The target is an SCP2 domain-containing protein from Paracoccaceae.

Target sequence, possibly a single domain: MQVDATKDFKRSREKVLAKFRSPERIEEVLRRMSIEATRIAEPPQPAWDCAIHWRDAPRNFRAVMTETVPHETIVLNITSDLATIVITCEFYDLPDDGCQVNATADITAKSMMMTMALQSMRLVKGKASDRLKRMITLIGQP

Starting nanobody binder, numbered sequentially along the chain: DVQLQESGGGLVQAGGSLRLSCAASGSIDSLNIVGWWRQAPGKEREFVARILSKTKIRLADSVKGRFTISIDSAENTLALQMNRLKPEDTAVYYCFAIGENVYWGQGTQVTVSS

The predicted pose of the binder on its target:
Amino acid sequence: MQVDATKDFKRSREKVLAKFRSPERIEEVLRRMSIEATRIAEPPQPAWDCAIHWRDAPRNFRAVMTETVPHETIVLNITSDLATIVITCEFYDLPDDGCQVNATADITAKSMMMTMALQSMRLVKGKASDRLKRMITLIGQP
Amino acid sequence: DVQLQESGGGLVQAGGSLRLSCAASGSIDSLNIVGWWRQAPGKEREFVARILSKTKIRLADSVKGRFTISIDSAENTLALQMNRLKPEDTAVYYCFAIGENVYWGQGTQVTVSS
């Protein structure tokens, strides 16, 4: 299952990248999105143990962030017992000193039950795209 | 936990070729990102190449057309084919992988003499 989001910023690519490289900014955004995060590794490859609460139960996952292509691509690799999510953020220059962030989330199930659940979730794909766009917007803004 | 071990480094004359291999202790196909970085003496590590989701290849501009990155699933290895080597390619080459954590190999020396 693949989910996409795009956000244009009126700020240079380097200023937007600086926000994405900041583990403090990432942690602030995760808190605003109701994701608990504990930093377990420092830059240049920061990582977090994360939790969300769903129906009175925590769901745990690990996130690892890596700038896999310098100045061009940052990847957030998210691993849980149910699925892997690879979020690829590509950074492009725009006219007038702007920046476009193009985010693609690739979701891979770890079980047949989760595979069938993802196939039935086509109707919620728009909500996942909106949440991805909100995340990249909150990270990249001033 | 994944352990990575590089091999295939050595001394080669400019214009020559080397093939680096990286063996993984677990299935390399279970890793979402695999690749190579290098570090020349007195410099910071620099990106060389990576494969994302087994299909999306990116190479540094300085090595495009000369280097090829690939996964050999049968051998459970990541490979870097280095052709038309130049003295500026001299570095310690590190295998890296990303799964639950970031994993690094110990490095293999590549020396390109003029």

All structures and binding changes described here come from computational prediction, and none is measured.

The first candidate carries I98F in CDR3, where binder I98 packs against target T66 and N77. Predicted binding is down relative to the template, the best design so far and at this point the starting sequence. The variant has no reliable modelled pose. A rigid aromatic ring may fit poorly in the space that the branched isoleucine occupies.

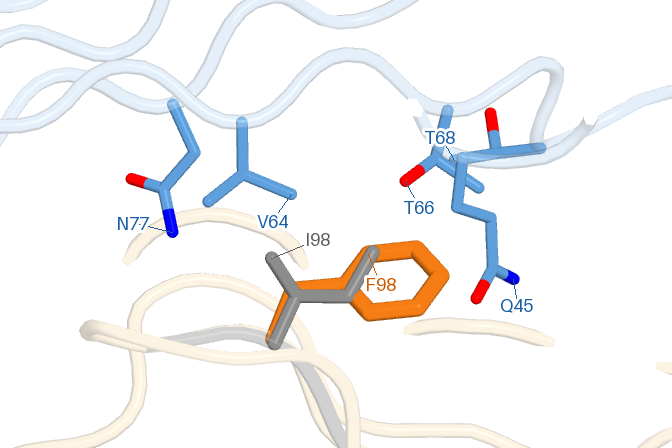
I98F near target T66, T68 and N77, with the old side chain in gray, the new one in orange and target residues in blue. Throughout, dashed lines are the polar contacts of just the one model drawn; the text follows the consensus of the predictions, so the two can differ.

I33V shortens a CDR1 side chain that rests on target T68 and V75. The variant's affinity is estimated to be higher than that of the template. V33 keeps T68 but no longer reaches V75, while binder R50 gains packing on target V69 and binder K56 loses its salt bridge to target D106. The smaller residue may let the binder settle differently on the target's strands, although the contacts alone do not explain the gain. I33V enters the template.

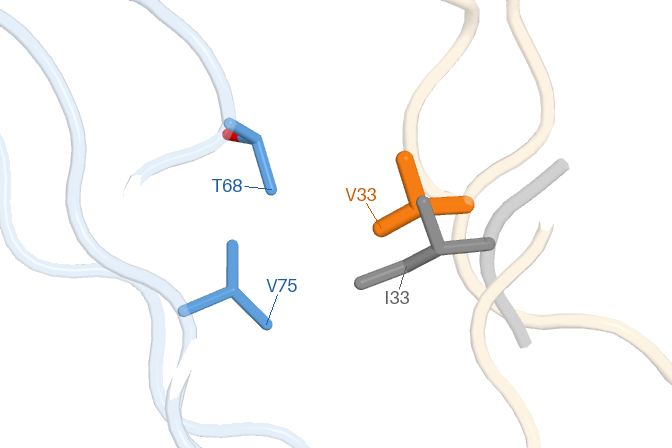
I33V with target T68 and V75.

I98F is next tested alongside V33, with binder I98 still lying against target T66 and N77. Once it is introduced, the nanobody is predicted to become a much weaker binder. Its placement is again uncertain, suggesting that trimming position 33 makes no room for a ring at 98.

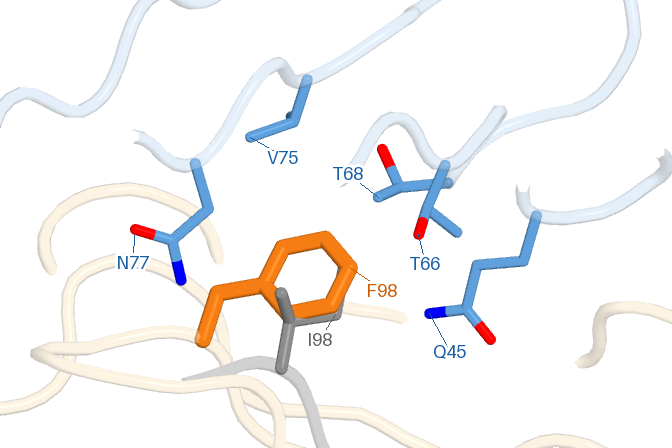
I98F with target Q45, T66, T68, V75 and N77.

E100D shortens the CDR3 glutamate that packs on target T79. Computed binding is essentially flat, and the template keeps E100. D100 only grazes target R62, V64, N77 and T79, and binder N101 loses its hydrogen bond to target R62. Those losses appear to cost little, perhaps because the negative charge remains.

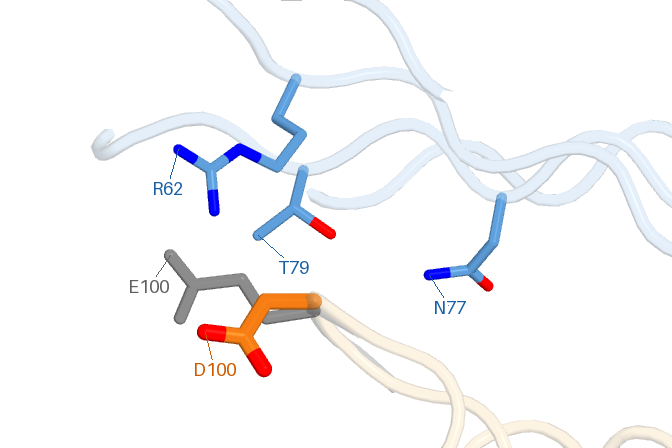
E100D with target R62, N77 and T79.

S53Y replaces a CDR2 serine that has no consistent contact with the target. The estimated affinity is far lower than the template's. No dependable pose emerges, so the cause is unclear; tyrosine may crowd the interface edge or disturb the loop.

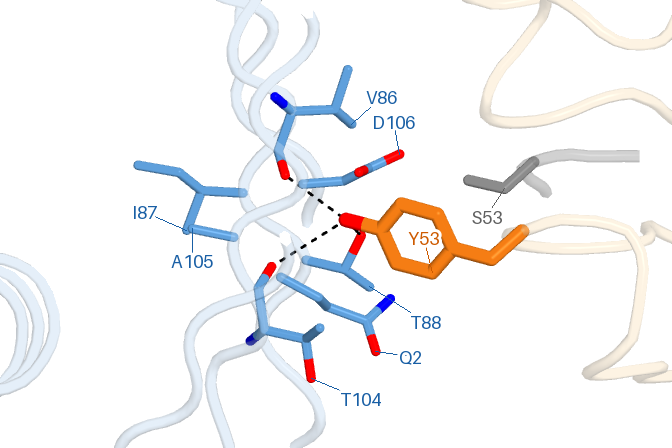
S53Y near target V86, T88, T104 and D106.

I98Y puts a phenol in place of the binder isoleucine contacting target T66 and N77. With this mutation, the nanobody is expected to bind much more weakly, and the complex cannot be modelled with confidence. As with phenylalanine, the ring's shape is a likely obstacle, and the added hydroxyl offers no evident compensation.

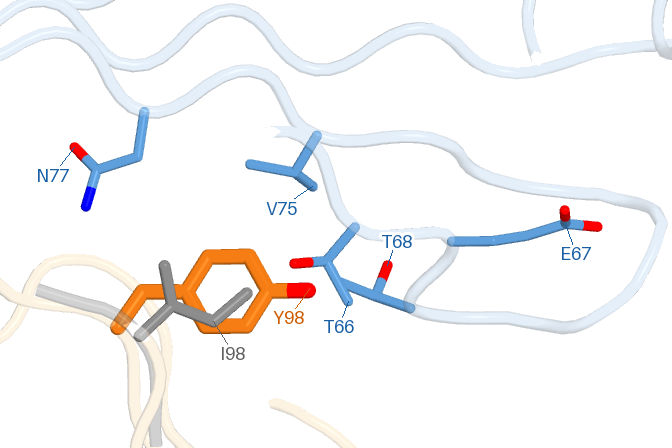
I98Y with target T66, E67, T68, V75 and N77.

L52R changes the CDR2 leucine that packs on target T88. Predicted binding is sharply down against the template, and the binder's position is poorly defined. Leucine can cover the threonine's methyl group with a compact nonpolar surface, whereas arginine probably brings too much length and a charge that is costly to bury.

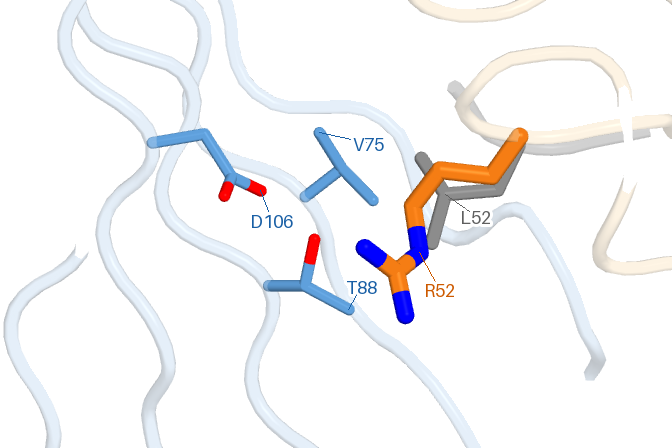
L52R with target V75, T88 and D106.

E100V substitutes a small hydrophobic residue for the binder glutamate next to target T79. This variant's affinity is estimated to be much lower than that of the template, and it yields no trustworthy pose. The contrast with aspartate suggests that the acid matters, although valine's β-branching could also strain the loop.

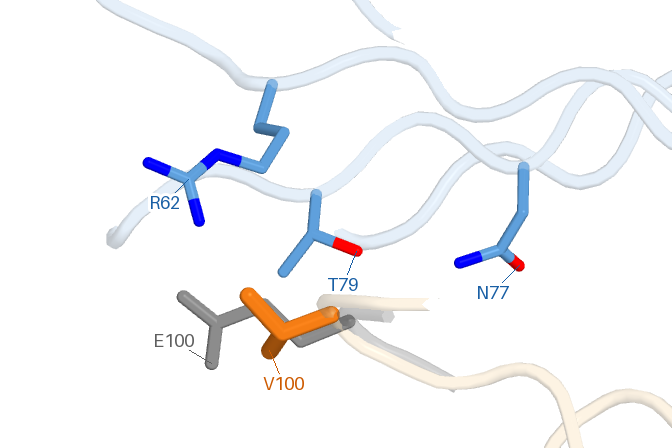
E100V with target R62, N77 and T79.

N32Y alters the CDR1 asparagine that hydrogen-bonds to target N77 and packs on both N77 and V86. Once it is introduced, the nanobody becomes a far weaker binder in the prediction. Its docking is uncertain, plausibly because tyrosine is too large for a site that accommodates a short amide.

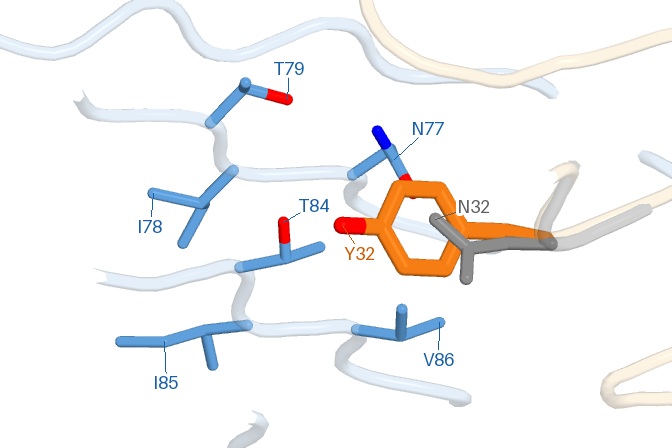
N32Y, overlaid on the template's pose, near target N77, T79, T84 and V86.

V102Y enlarges the CDR3 valine that touches target Q45. Modelled binding is steeply down relative to the template. No well-supported arrangement is found, leaving the reason open, though the ring may crowd the target loop bearing Q45.

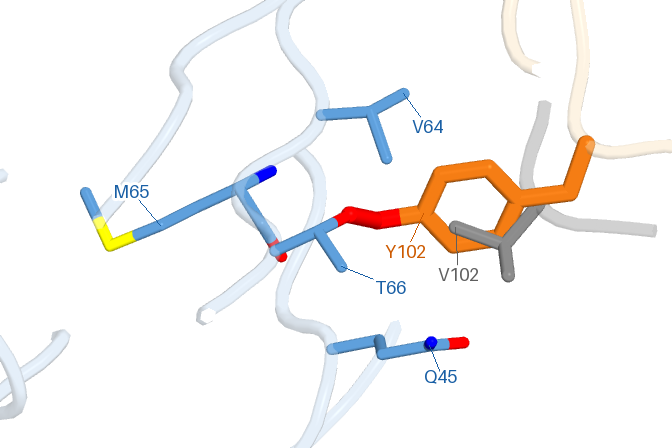
V102Y with target Q45, V64, M65 and T66.

R50Q exchanges the CDR2 arginine lying on target V69 for a shorter, neutral residue. The variant's affinity is estimated to be far higher than the template's. Q50 retains V69 and both packs on and hydrogen-bonds to target T68. Binder L52 and K56 now pack on target E90, with K56 also forming a salt bridge to it. In exchange, binder N32 loses its hydrogen bond to target N77, binder V33 leaves target T68, and binder I98 leaves target N77. A neutral amide probably suits this uncharged threonine and valine patch better than a bulky cation, allowing CDR2 to seat more closely. The template now carries I33V+R50Q.

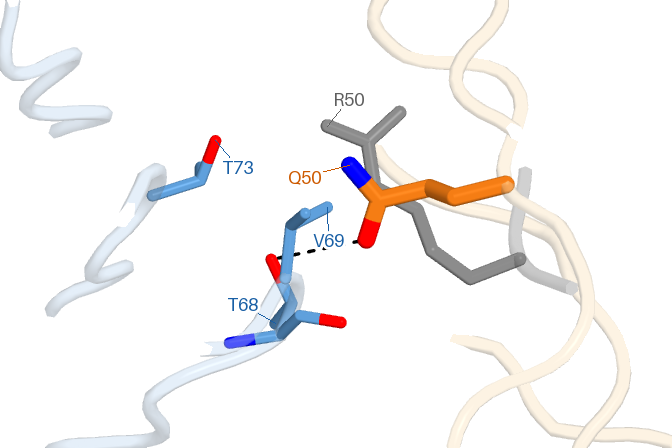
R50Q with target T68, V69 and T73.

I98F is tested in this template, where binder I98 sits against target T66 and V75. With the phenylalanine in place, the nanobody is predicted to be a much weaker binder and lacks a convincing pose. The shifted interface seems no more able to accept a ring here than the earlier ones.

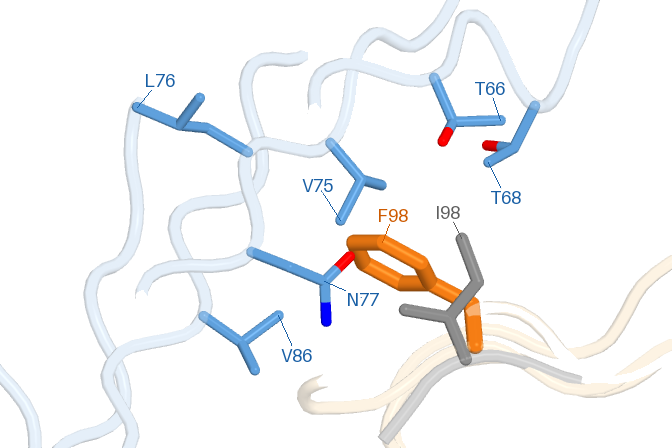
I98F, overlaid on the template's pose, near target T66, T68, V75 and N77.

R58K swaps cations at a CDR2 position that packs on target V69 and forms a salt bridge with target E72. Predicted binding is about level, so the template retains R58. K58 preserves both interactions, while binder I98 regains packing on target N77 and the backbone of binder E100 hydrogen-bonds to that same residue. A long aliphatic stem ending in a positive charge appears sufficient, and the added contacts bring no clear benefit.

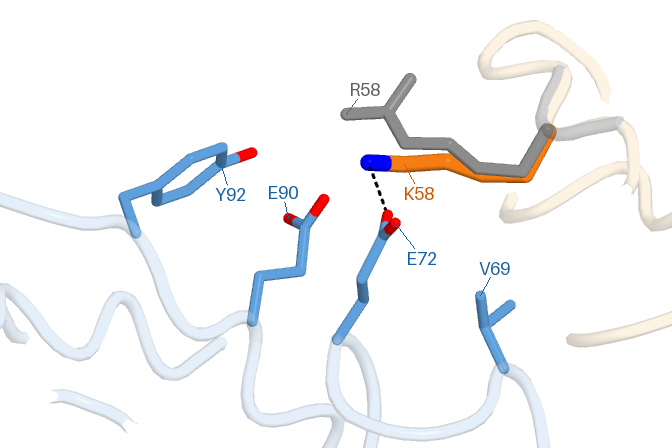
R58K with target V69, E72, E90 and Y92.

E100H replaces a binder glutamate that, in the current template, packs on target T79, hydrogen-bonds to it through the backbone and forms a salt bridge with target K110. The estimated affinity is much lower than that of the template. H100 still packs on T79, but the backbone bond is gone and only a hydrogen bond links it to K110. A largely neutral imidazole is probably a poor substitute for a carboxylate beside this lysine.

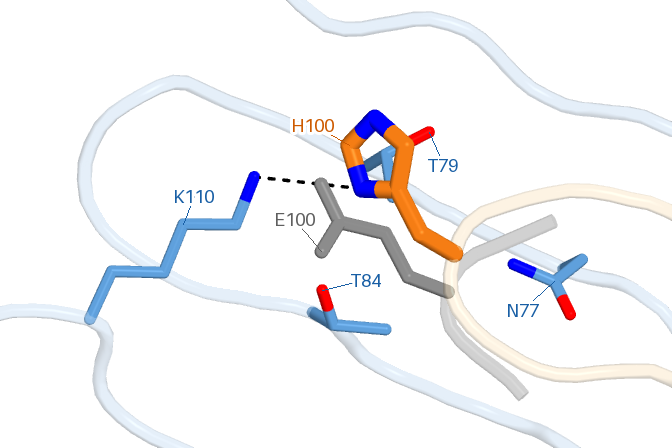
E100H with target N77, T79, T84 and K110.

I98V removes one carbon from the binder side chain contacting target T66 and V75. Once it is introduced, the nanobody is expected to bind far more weakly. V98 makes only glancing contact with target T68, V75, N77 and V86, and binder K56 loses its packing on target E90. Together with the aromatic variants, this suggests a closely fitted site that valine underfills and rings overfill.

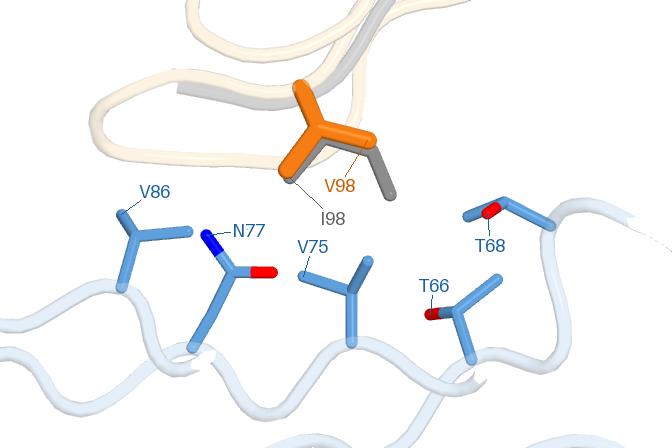
I98V with target T66, T68, V75, N77 and V86.

E100P places proline at the binder position that engages target T79 and K110. Computed binding is strongly down against the template. P100 merely brushes target V64, N77 and T79, and new packing of binder W37 on target P70 does not compensate. Proline has neither a charge nor a backbone NH and restricts loop geometry, any of which could contribute.

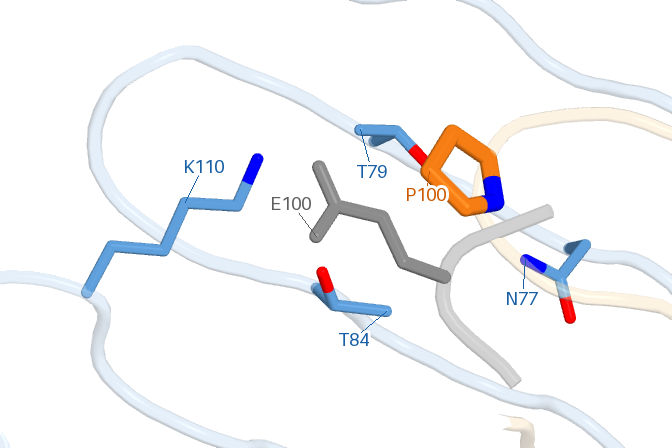
E100P with target N77, T79, T84 and K110.

E100L installs a nonpolar side chain of similar size to the binder glutamate contacting target T79 and K110. The variant's affinity is estimated to be far below the template's, and its binding mode is unresolved. Size alone seems insufficient, consistent with aspartate being the only tolerated replacement tested.

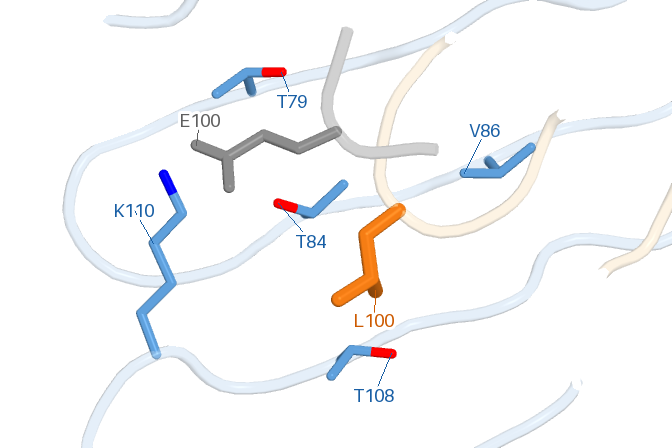
E100L with target T79, T84, V86, T108 and K110.

The best design overall is I33V+R50Q, which has a confidently modelled interface and is predicted to bind far better than the starting nanobody.

Final sequence: DVQLQESGGGLVQAGGSLRLSCAASGSIDSLNVVGWWRQAPGKEREFVAQILSKTKIRLADSVKGRFTISIDSAENTLALQMNRLKPEDTAVYYCFAIGENVYWGQGTQVTVSS

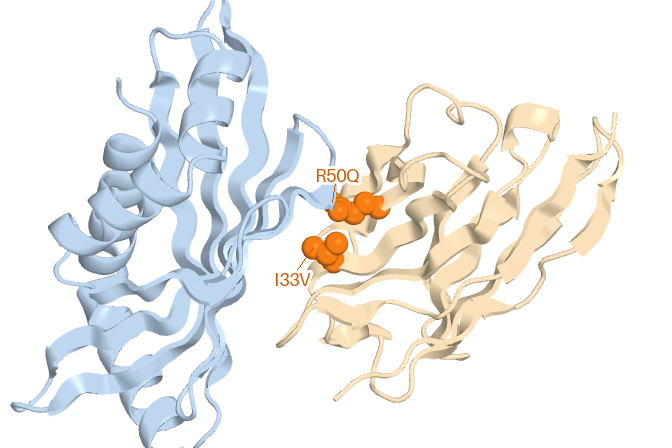
The final complex, with the target in pale blue, the binder in pale orange and the mutated side chains as orange spheres.

The predictions favor a binder that lays closely fitted side chains across the target's threonine- and valine-rich strands. Around target T68, V69 and P70, they favor a neutral, hydrogen-bonding glutamine at binder position 50, accompanied by packing from binder W37, F47 and F96. Valine is preferred to isoleucine at binder position 33, at least in the starting background. Target T66 and V75 are best matched by isoleucine at 98, target T88 by leucine at 52, and target V86 by the compact asparagine at 32.

Complementary charges flank this core. Binder K56 pairs with target E90, and either arginine or lysine at 58 pairs with target E72. An acid is favored at binder position 100, where glutamate reaches target K110; aspartate is comparable but is tested only before R50Q. The backbones of binder G99 and E100 add hydrogen bonds to target N77 and T79, respectively. The predictions argue against tyrosine at binder positions 32, 53 and 102, aromatic rings or valine at 98, arginine at 50 or 52, and loss of the negative charge at 100.